Scientist: The target is a DUF3240 domain-containing protein from Microlunatus: MSTAVTFTFVGPAAFARLLALRLTEEGLAPRYEPPAELRDDAGSLAMVQVAFTVGTNASAVGGVVEVVRNLATRYHGRFEIDDVQVQLGGPSGRRVP

The starting nanobody, numbered sequentially along its chain, is: QVQLVESGGGLVQPGGSLRLSCAASGFSSSDLPMGWYRQAPGKQRELVARFSVDRSIKYADSVKGRFTISGDNAKNTVYLQMNSLKPEDTAVYYCNAIAPSPDNPYRFEFYWGQGTQVTVSS

Co-folded model of the target and the binder:
Amino acid sequence: MSTAVTFTFVGPAAFARLLALRLTEEGLAPRYEPPAELRDDAGSLAMVQVAFTVGTNASAVGGVVEVVRNLATRYHGRFEIDDVQVQLGGPSGRRVP
Amino acid sequence: QVQLVESGGGLVQPGGSLRLSCAASGFSSSDLPMGWYRQAPGKQRELVARFSVDRSIKYADSVKGRFTISGDNAKNTVYLQMNSLKPEDTAVYYCNAIAPSPDNPYRFEFYWGQGTQVTVSS
């Protein structure tokens, strides 16, 4: 039975990369689209917005949440995580409020 | 192309020490996570020690205080100093790196060496 955790990341690209690496280090399978780059007024690449999908099983959902929470706590104010959803899997893959 | 080459395995008596080395090549960055995993016969591959991307070091509970991971950025090399070895440490030890896929810089993959055998026996 497959489960997915989805969320939106907004922050510096380096932290999106860090989050993907940390999830991968824990044996999770993050997937994300190439990020939408957000530039400041000087035209510098400062921020990205990235949708993450992390495929897992139901027992590992807590592991995804812990990685995200630990990074958000450690790097408070550096990035945002929004729209966290857990999709419980059978073949149909339904979301859980 | 990423290559990881382990060395330093062997046969040692309980209480002995070994030092494993892993030389990495084909990476464009030396700050990517590297570490050591092991696999005993009939068991799943398990983490031993890893440099995490957030600069922390993570050890398996079973090796804390006995094993030390270290690195040499000038040589793209990671080491595992294994002290106070026990028979349950017998396994094939694999160097690991997490690095971007050649096709997609936002997709990370595990890369593995061929492994080096460590046997702890009387």

All structures and binding outcomes here are computational predictions, not assay results.

The first mutation is F110H in CDR3. The starting design has no reliable pose, so F110 has no assignable contacts. Where does the variant stand?

Colleague: Ahead in predicted binding, so it becomes the template, the design we build on. H110 hydrogen-bonds to the backbone of target T24. Phenylalanine's side chain cannot do that, so this bond may help settle the pose.

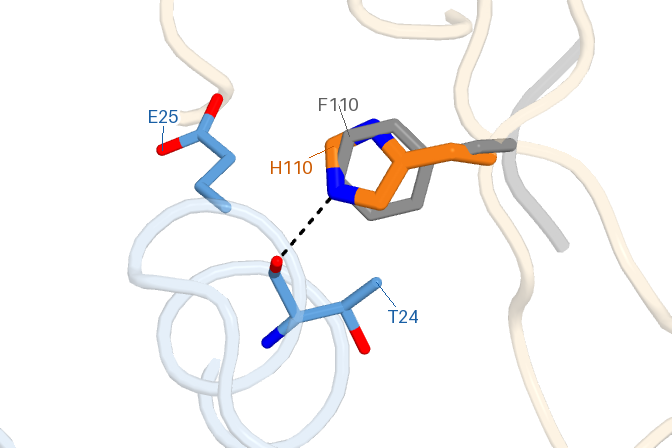
F110H is shown with target T24 and E25, with the old side chain gray, the new one orange and target residues blue. Each close-up shows one of several predicted models, with close polar atoms joined by dashes; only those that persist from model to model count as bonds in the text.

Scientist: Binder E109 only grazes target T24. Is E109N expected to keep, gain or lose binding?

Colleague: Likely to keep it, and the template stays. N109 makes no lasting contact, suggesting this position contributes little.

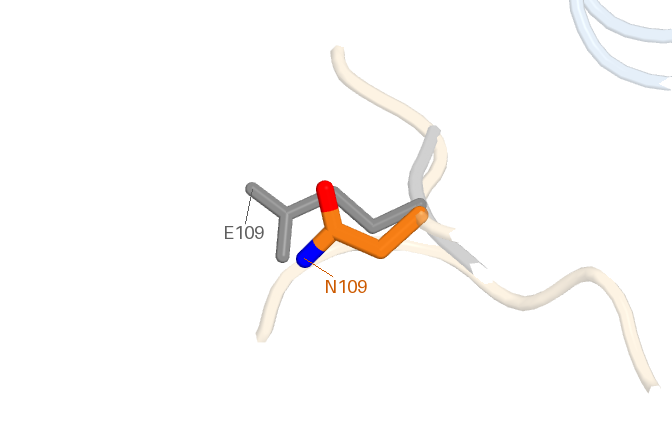
E109N is shown, with no target residue close enough to draw.

Scientist: Next come L32E, R50K, S52Q and D54E together. Binder L32 brushes target R17, R50 and S52 hydrogen-bond to target E25, and D54 forms a salt bridge with target R74. Good idea or bad?

Colleague: Bad idea; predicted binding drops. No clear pose remains. Even conservative swaps change a polar group's reach and may disturb those bonds, but no single mutation can be blamed.

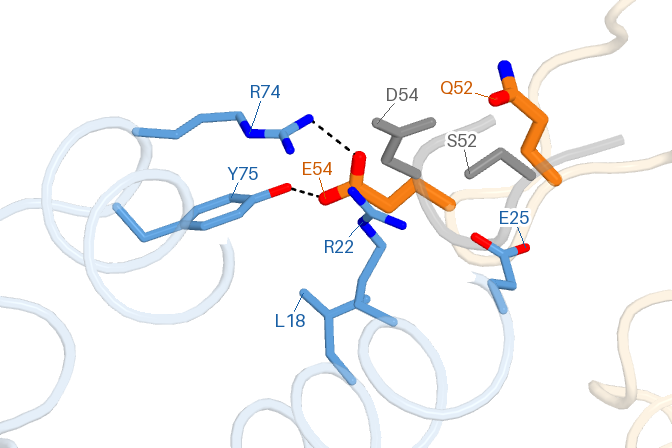
D54E and S52Q are shown with target R22, E25 and R74.

Scientist: Would L32D, F51W, R107N and F108I be worth keeping? Binder L32 and F51 skim target R17 and E25 respectively, R107 rests on target R31, and F108 lies against target R17, A20, L21 and T24.

Colleague: No, modelled binding declines sharply, with no dependable pose. Losing the F108 ring from the target helix is plausibly costly, though this round doesn't isolate it.

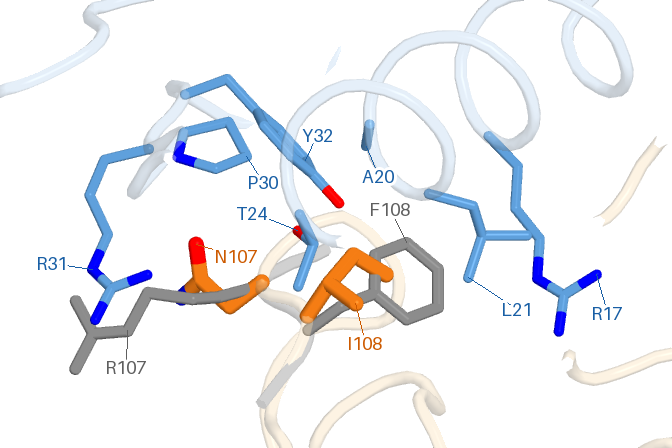
F108I and R107N are shown with target R17, A20, L21, T24 and R31.

Scientist: D54Q alone replaces the CDR2 aspartate paired with target R74. Where does it stand against the template?

Colleague: Level in predicted binding, so D54 stays. Q54 hydrogen-bonds to target R74 and Y75, perhaps making up for the salt bridge. Binder L32 and P33 gain packing on target L21 and E25 respectively, while Y106 leaves target P34.

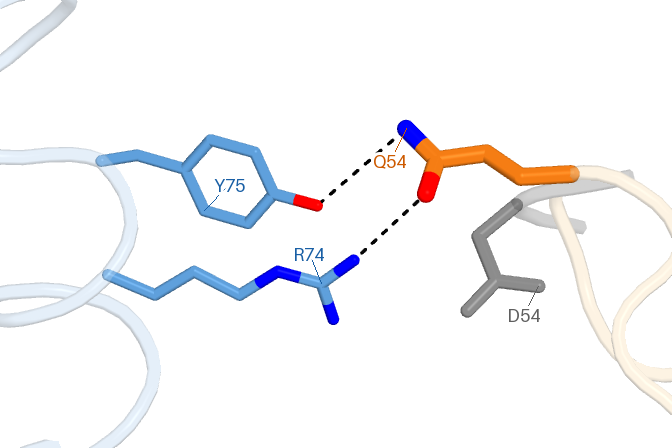
D54Q is shown with target R74 and Y75.

Scientist: F108L changes just the ring lying across target R17, A20, L21 and T24. Should it keep, gain or lose binding?

Colleague: It is expected to lose binding, and the pose becomes uncertain. Leucine is hydrophobic too, so the ring's broad, flat surface probably matters.

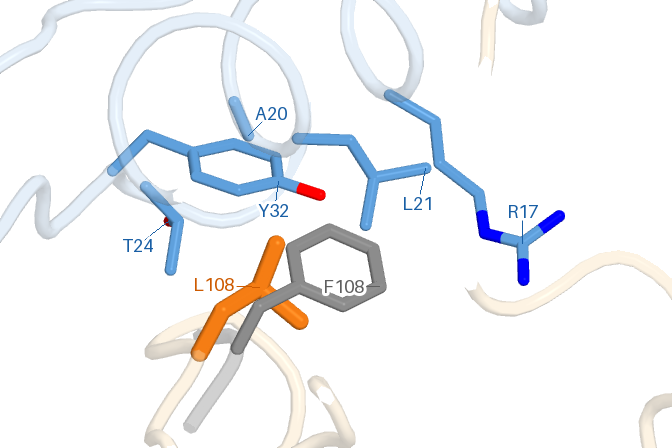
F108L is shown with target R17, A20, L21 and T24.

Scientist: In CDR3, I98 sits against target T24 and E25. Is I98K a good idea or a bad one?

Colleague: Bad; computed binding drops steeply, leaving no trustworthy pose. Lysine might seem a partner for the glutamate, but isoleucine's compact shape probably counts for more here.

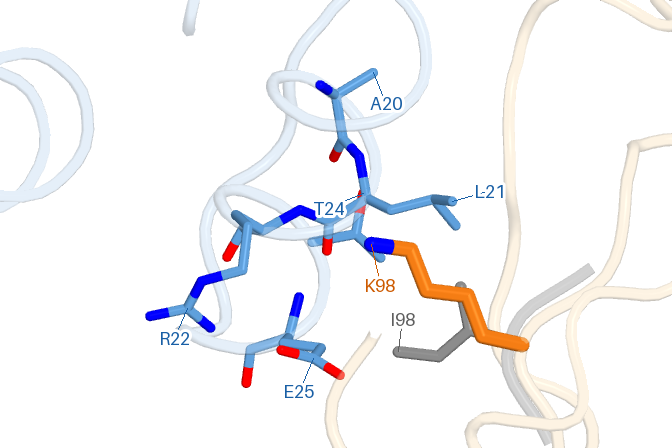
The I98K variant is laid onto the template's pose, near target L21, T24 and E25.

Scientist: In CDR2, V53 nestles among target L18, L21, R22 and E25, its backbone hydrogen-bonding to that glutamate. Would V53D be worth keeping?

Colleague: Not especially; predicted binding barely changes, so V53 stays. D53 still touches target L21 and forms a salt bridge with target R22, but sits near the like charge of target E25, which loses its bond to binder S52. Packing by binder P33 and Y106 also shifts. Gains and losses may cancel.

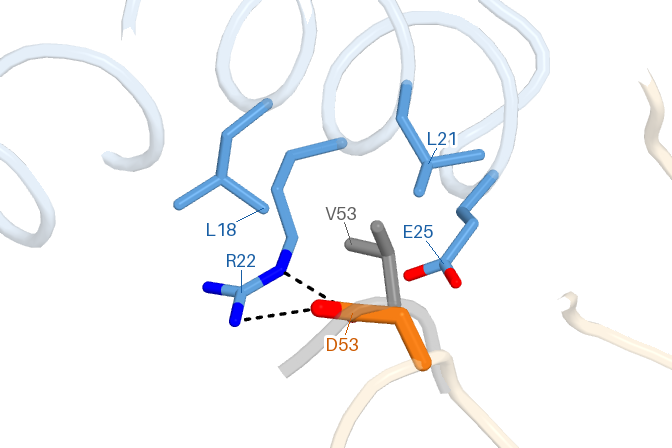
V53D is shown with target L18, L21, R22 and E25.

Scientist: I98Y replaces the isoleucine against target T24 and E25 with an aromatic ring. Where does that stand?

Colleague: Far behind the template in predicted binding, with no settled pose. Tyrosine may be too bulky for the space.

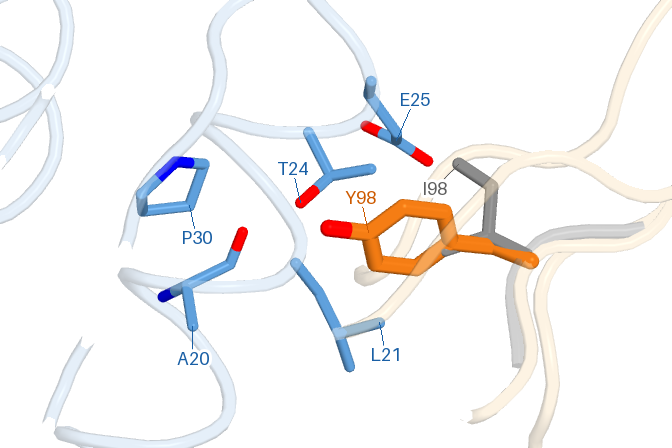
The I98Y variant is laid onto the template's pose, near target L21, T24 and E25.

Scientist: Binder R50 hydrogen-bonds to the backbone of target E25. Is R50E expected to keep, gain or lose binding?

Colleague: Likely to lose it, and no firm pose emerges. Arginine's long, hydrogen-donating side chain seems useful here. Glutamate cannot donate that bond and may be repelled by target E25 and E26.

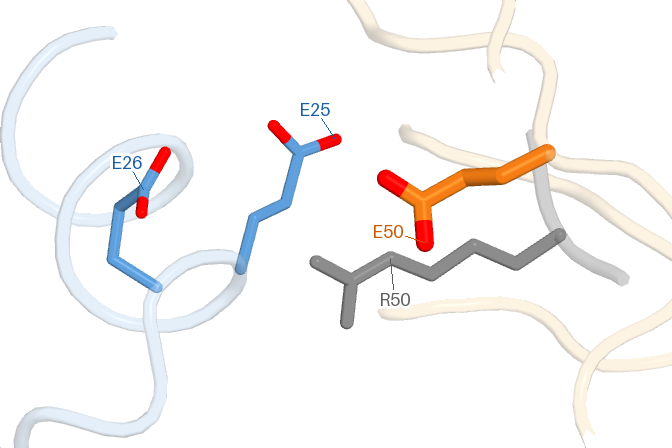
R50E is shown with target E25 and E26.

Scientist: In CDR1, S29 has no stable contact with the target. S29R: good idea or bad?

Colleague: Neither, really. Modelled binding holds steady and the template stands. Binder P33 picks up target E25, but R29 finds no lasting partner, which probably explains the tolerance.

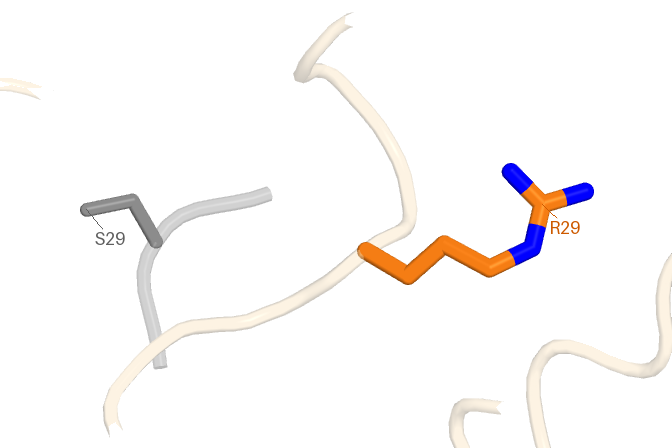
S29R is shown with the old binder laid onto the new pose and no target residue close enough to draw.

Scientist: I98L keeps a hydrophobic side chain of the same size at the position touching target T24 and E25. Worth keeping?

Colleague: No, predicted binding declines, though less than with lysine or tyrosine, and the pose is unreliable. Isoleucine branches nearer the backbone than leucine, so the fit seems to depend on shape as well as size.

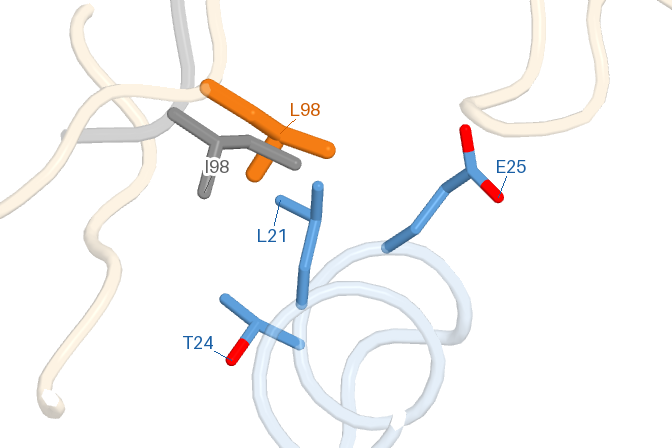
I98L is shown with target L21, T24 and E25.

Scientist: This round combines R50H, S52K, D54W and Y106S. Binder R50 and S52 bond to target E25, D54 pairs with target R74, and Y106 leans on target Y32, P34 and P35. Where does the variant stand?

Colleague: Far behind in computed binding, with no clear placement. It may disrupt both CDR2's polar bonds and CDR3's aromatic packing, but their shares can't be separated.

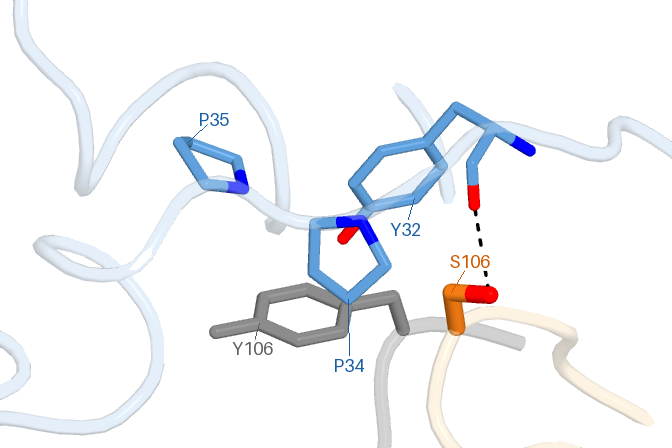
Y106S is shown with target Y32, P34 and P35.

Scientist: Binder R107 rests against target R31. Should R107L keep, gain or lose binding?

Colleague: It is predicted to keep it, and the template is unchanged. L107 rests on the same arginine, suggesting the binder's charge here is dispensable. Binder K58 gains a salt bridge with target E26, while V53 loses packing on target E25.

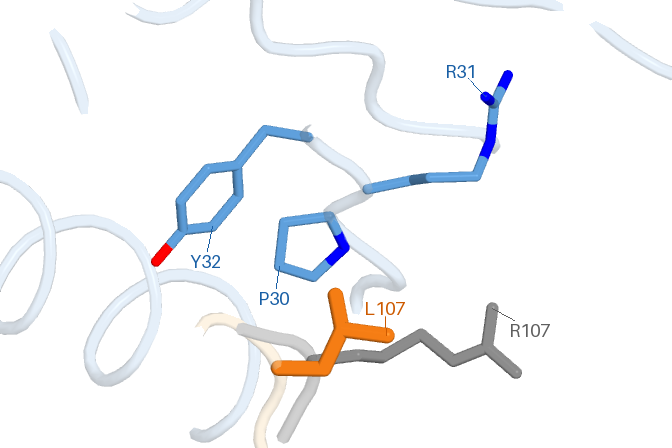
R107L is shown with target P30, R31 and Y32.

Scientist: What about I98F, again replacing the isoleucine on target T24 and E25? Good idea or bad?

Colleague: Bad; predicted binding falls sharply, without a convincing pose. Phenylalanine fares like tyrosine, which points to the ring's bulk rather than the hydroxyl.

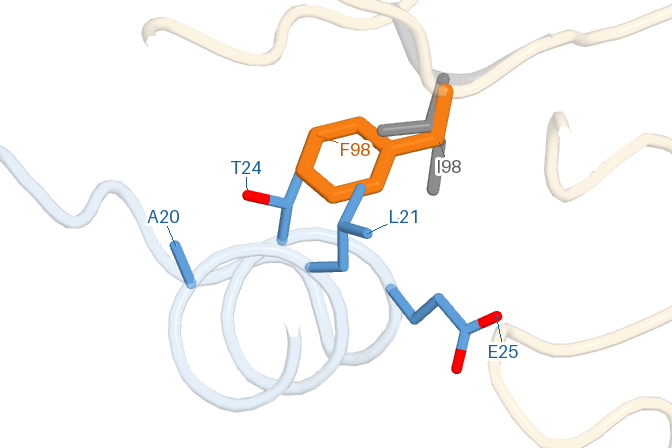
The I98F variant is laid onto the template's pose, near target L21, T24 and E25.

Scientist: In CDR1, P33 touches target L21. Would P33Y be worth keeping?

Colleague: Yes, predicted binding improves greatly, and this becomes the template. Y33 still meets target L21, binder D31 gains a salt bridge with target R17, and Y106 loses target P35. Tyrosine may cover the leucine better, or removing proline may let the loop adjust.

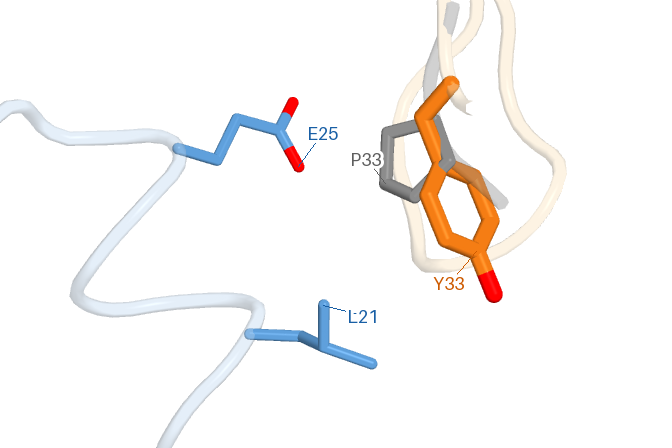
P33Y is shown with target L21 and E25.

Scientist: Now take P100D, D103R, N104G and R107A in CDR3. Binder P100 just brushes target R17, and the others have no persistent contact in this template. Where does the variant stand?

Colleague: Ahead in predicted binding, so all four carry forward. D100 forms a salt bridge with target R17, R103 hydrogen-bonds to the backbone of target P30, and G104 and A107 graze target Y32. Binder Y106 trades target P34 for A13, A16 and R17. New polar bonds and a reseated loop may both help, but no mutation earns the credit alone.

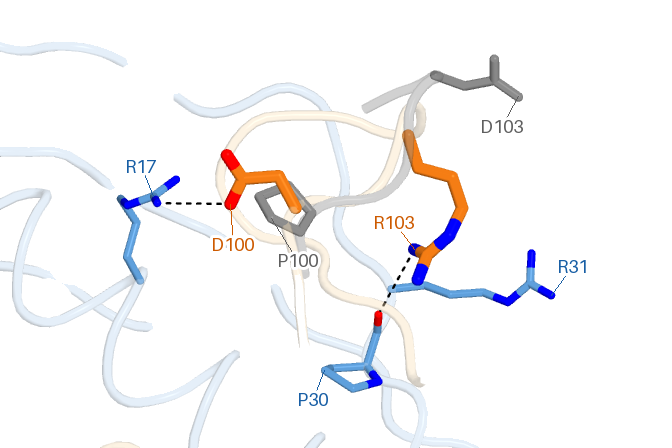
D103R and P100D are shown with target R17, P30 and R31, with the old binder laid onto the new pose.

Scientist: Which design is best overall?

Colleague: That one, carrying P33Y, P100D, D103R, N104G, R107A and F110H. Its interface is confidently modelled, and its predicted binding is far better than the start's. Its sequence is: QVQLVESGGGLVQPGGSLRLSCAASGFSSSDLYMGWYRQAPGKQRELVARFSVDRSIKYADSVKGRFTISGDNAKNTVYLQMNSLKPEDTAVYYCNAIADSPRGPYAFEHYWGQGTQVTVSS

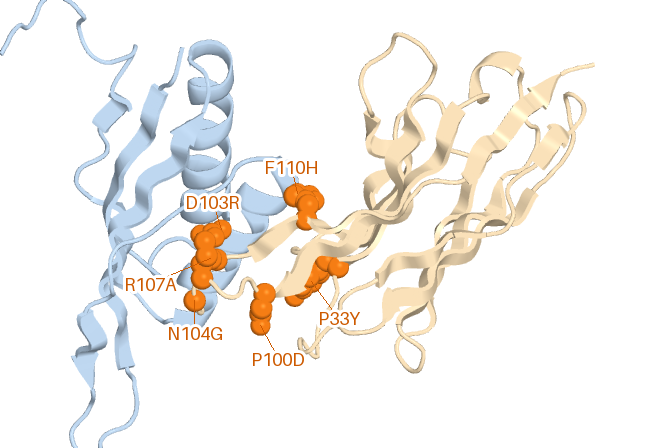
The final complex is shown with the target pale blue, the binder pale orange and side chains that differ from the start as orange spheres.

Scientist: So what does this target want from a binder?

Colleague: The predictions favor close packing along the target helix from R17 to E25: binder tyrosine at 33 over target L21, phenylalanine at 108 across the helix, and isoleucine at 98 against target E25. Binder Y106 also lies among target A13, A16, R17, Y32, P35, V48, V50 and F52, though it is never mutated alone.

Around that packing, they favor matched polar partners. Binder H110 bonds to the backbone of target T24. Target E25 takes a salt bridge from binder R50 and hydrogen bonds from S52 and the V53 backbone. Binder D100 and R103 engage target R17 and P30, with support only as part of a group.

Binder positions 29, 53, 54, 107 and 109 tolerate their single mutations without benefit. The predictions argue against an acid at 50, trading the ring at 108 for an aliphatic side chain, and charge, bulk or even different branching at 98.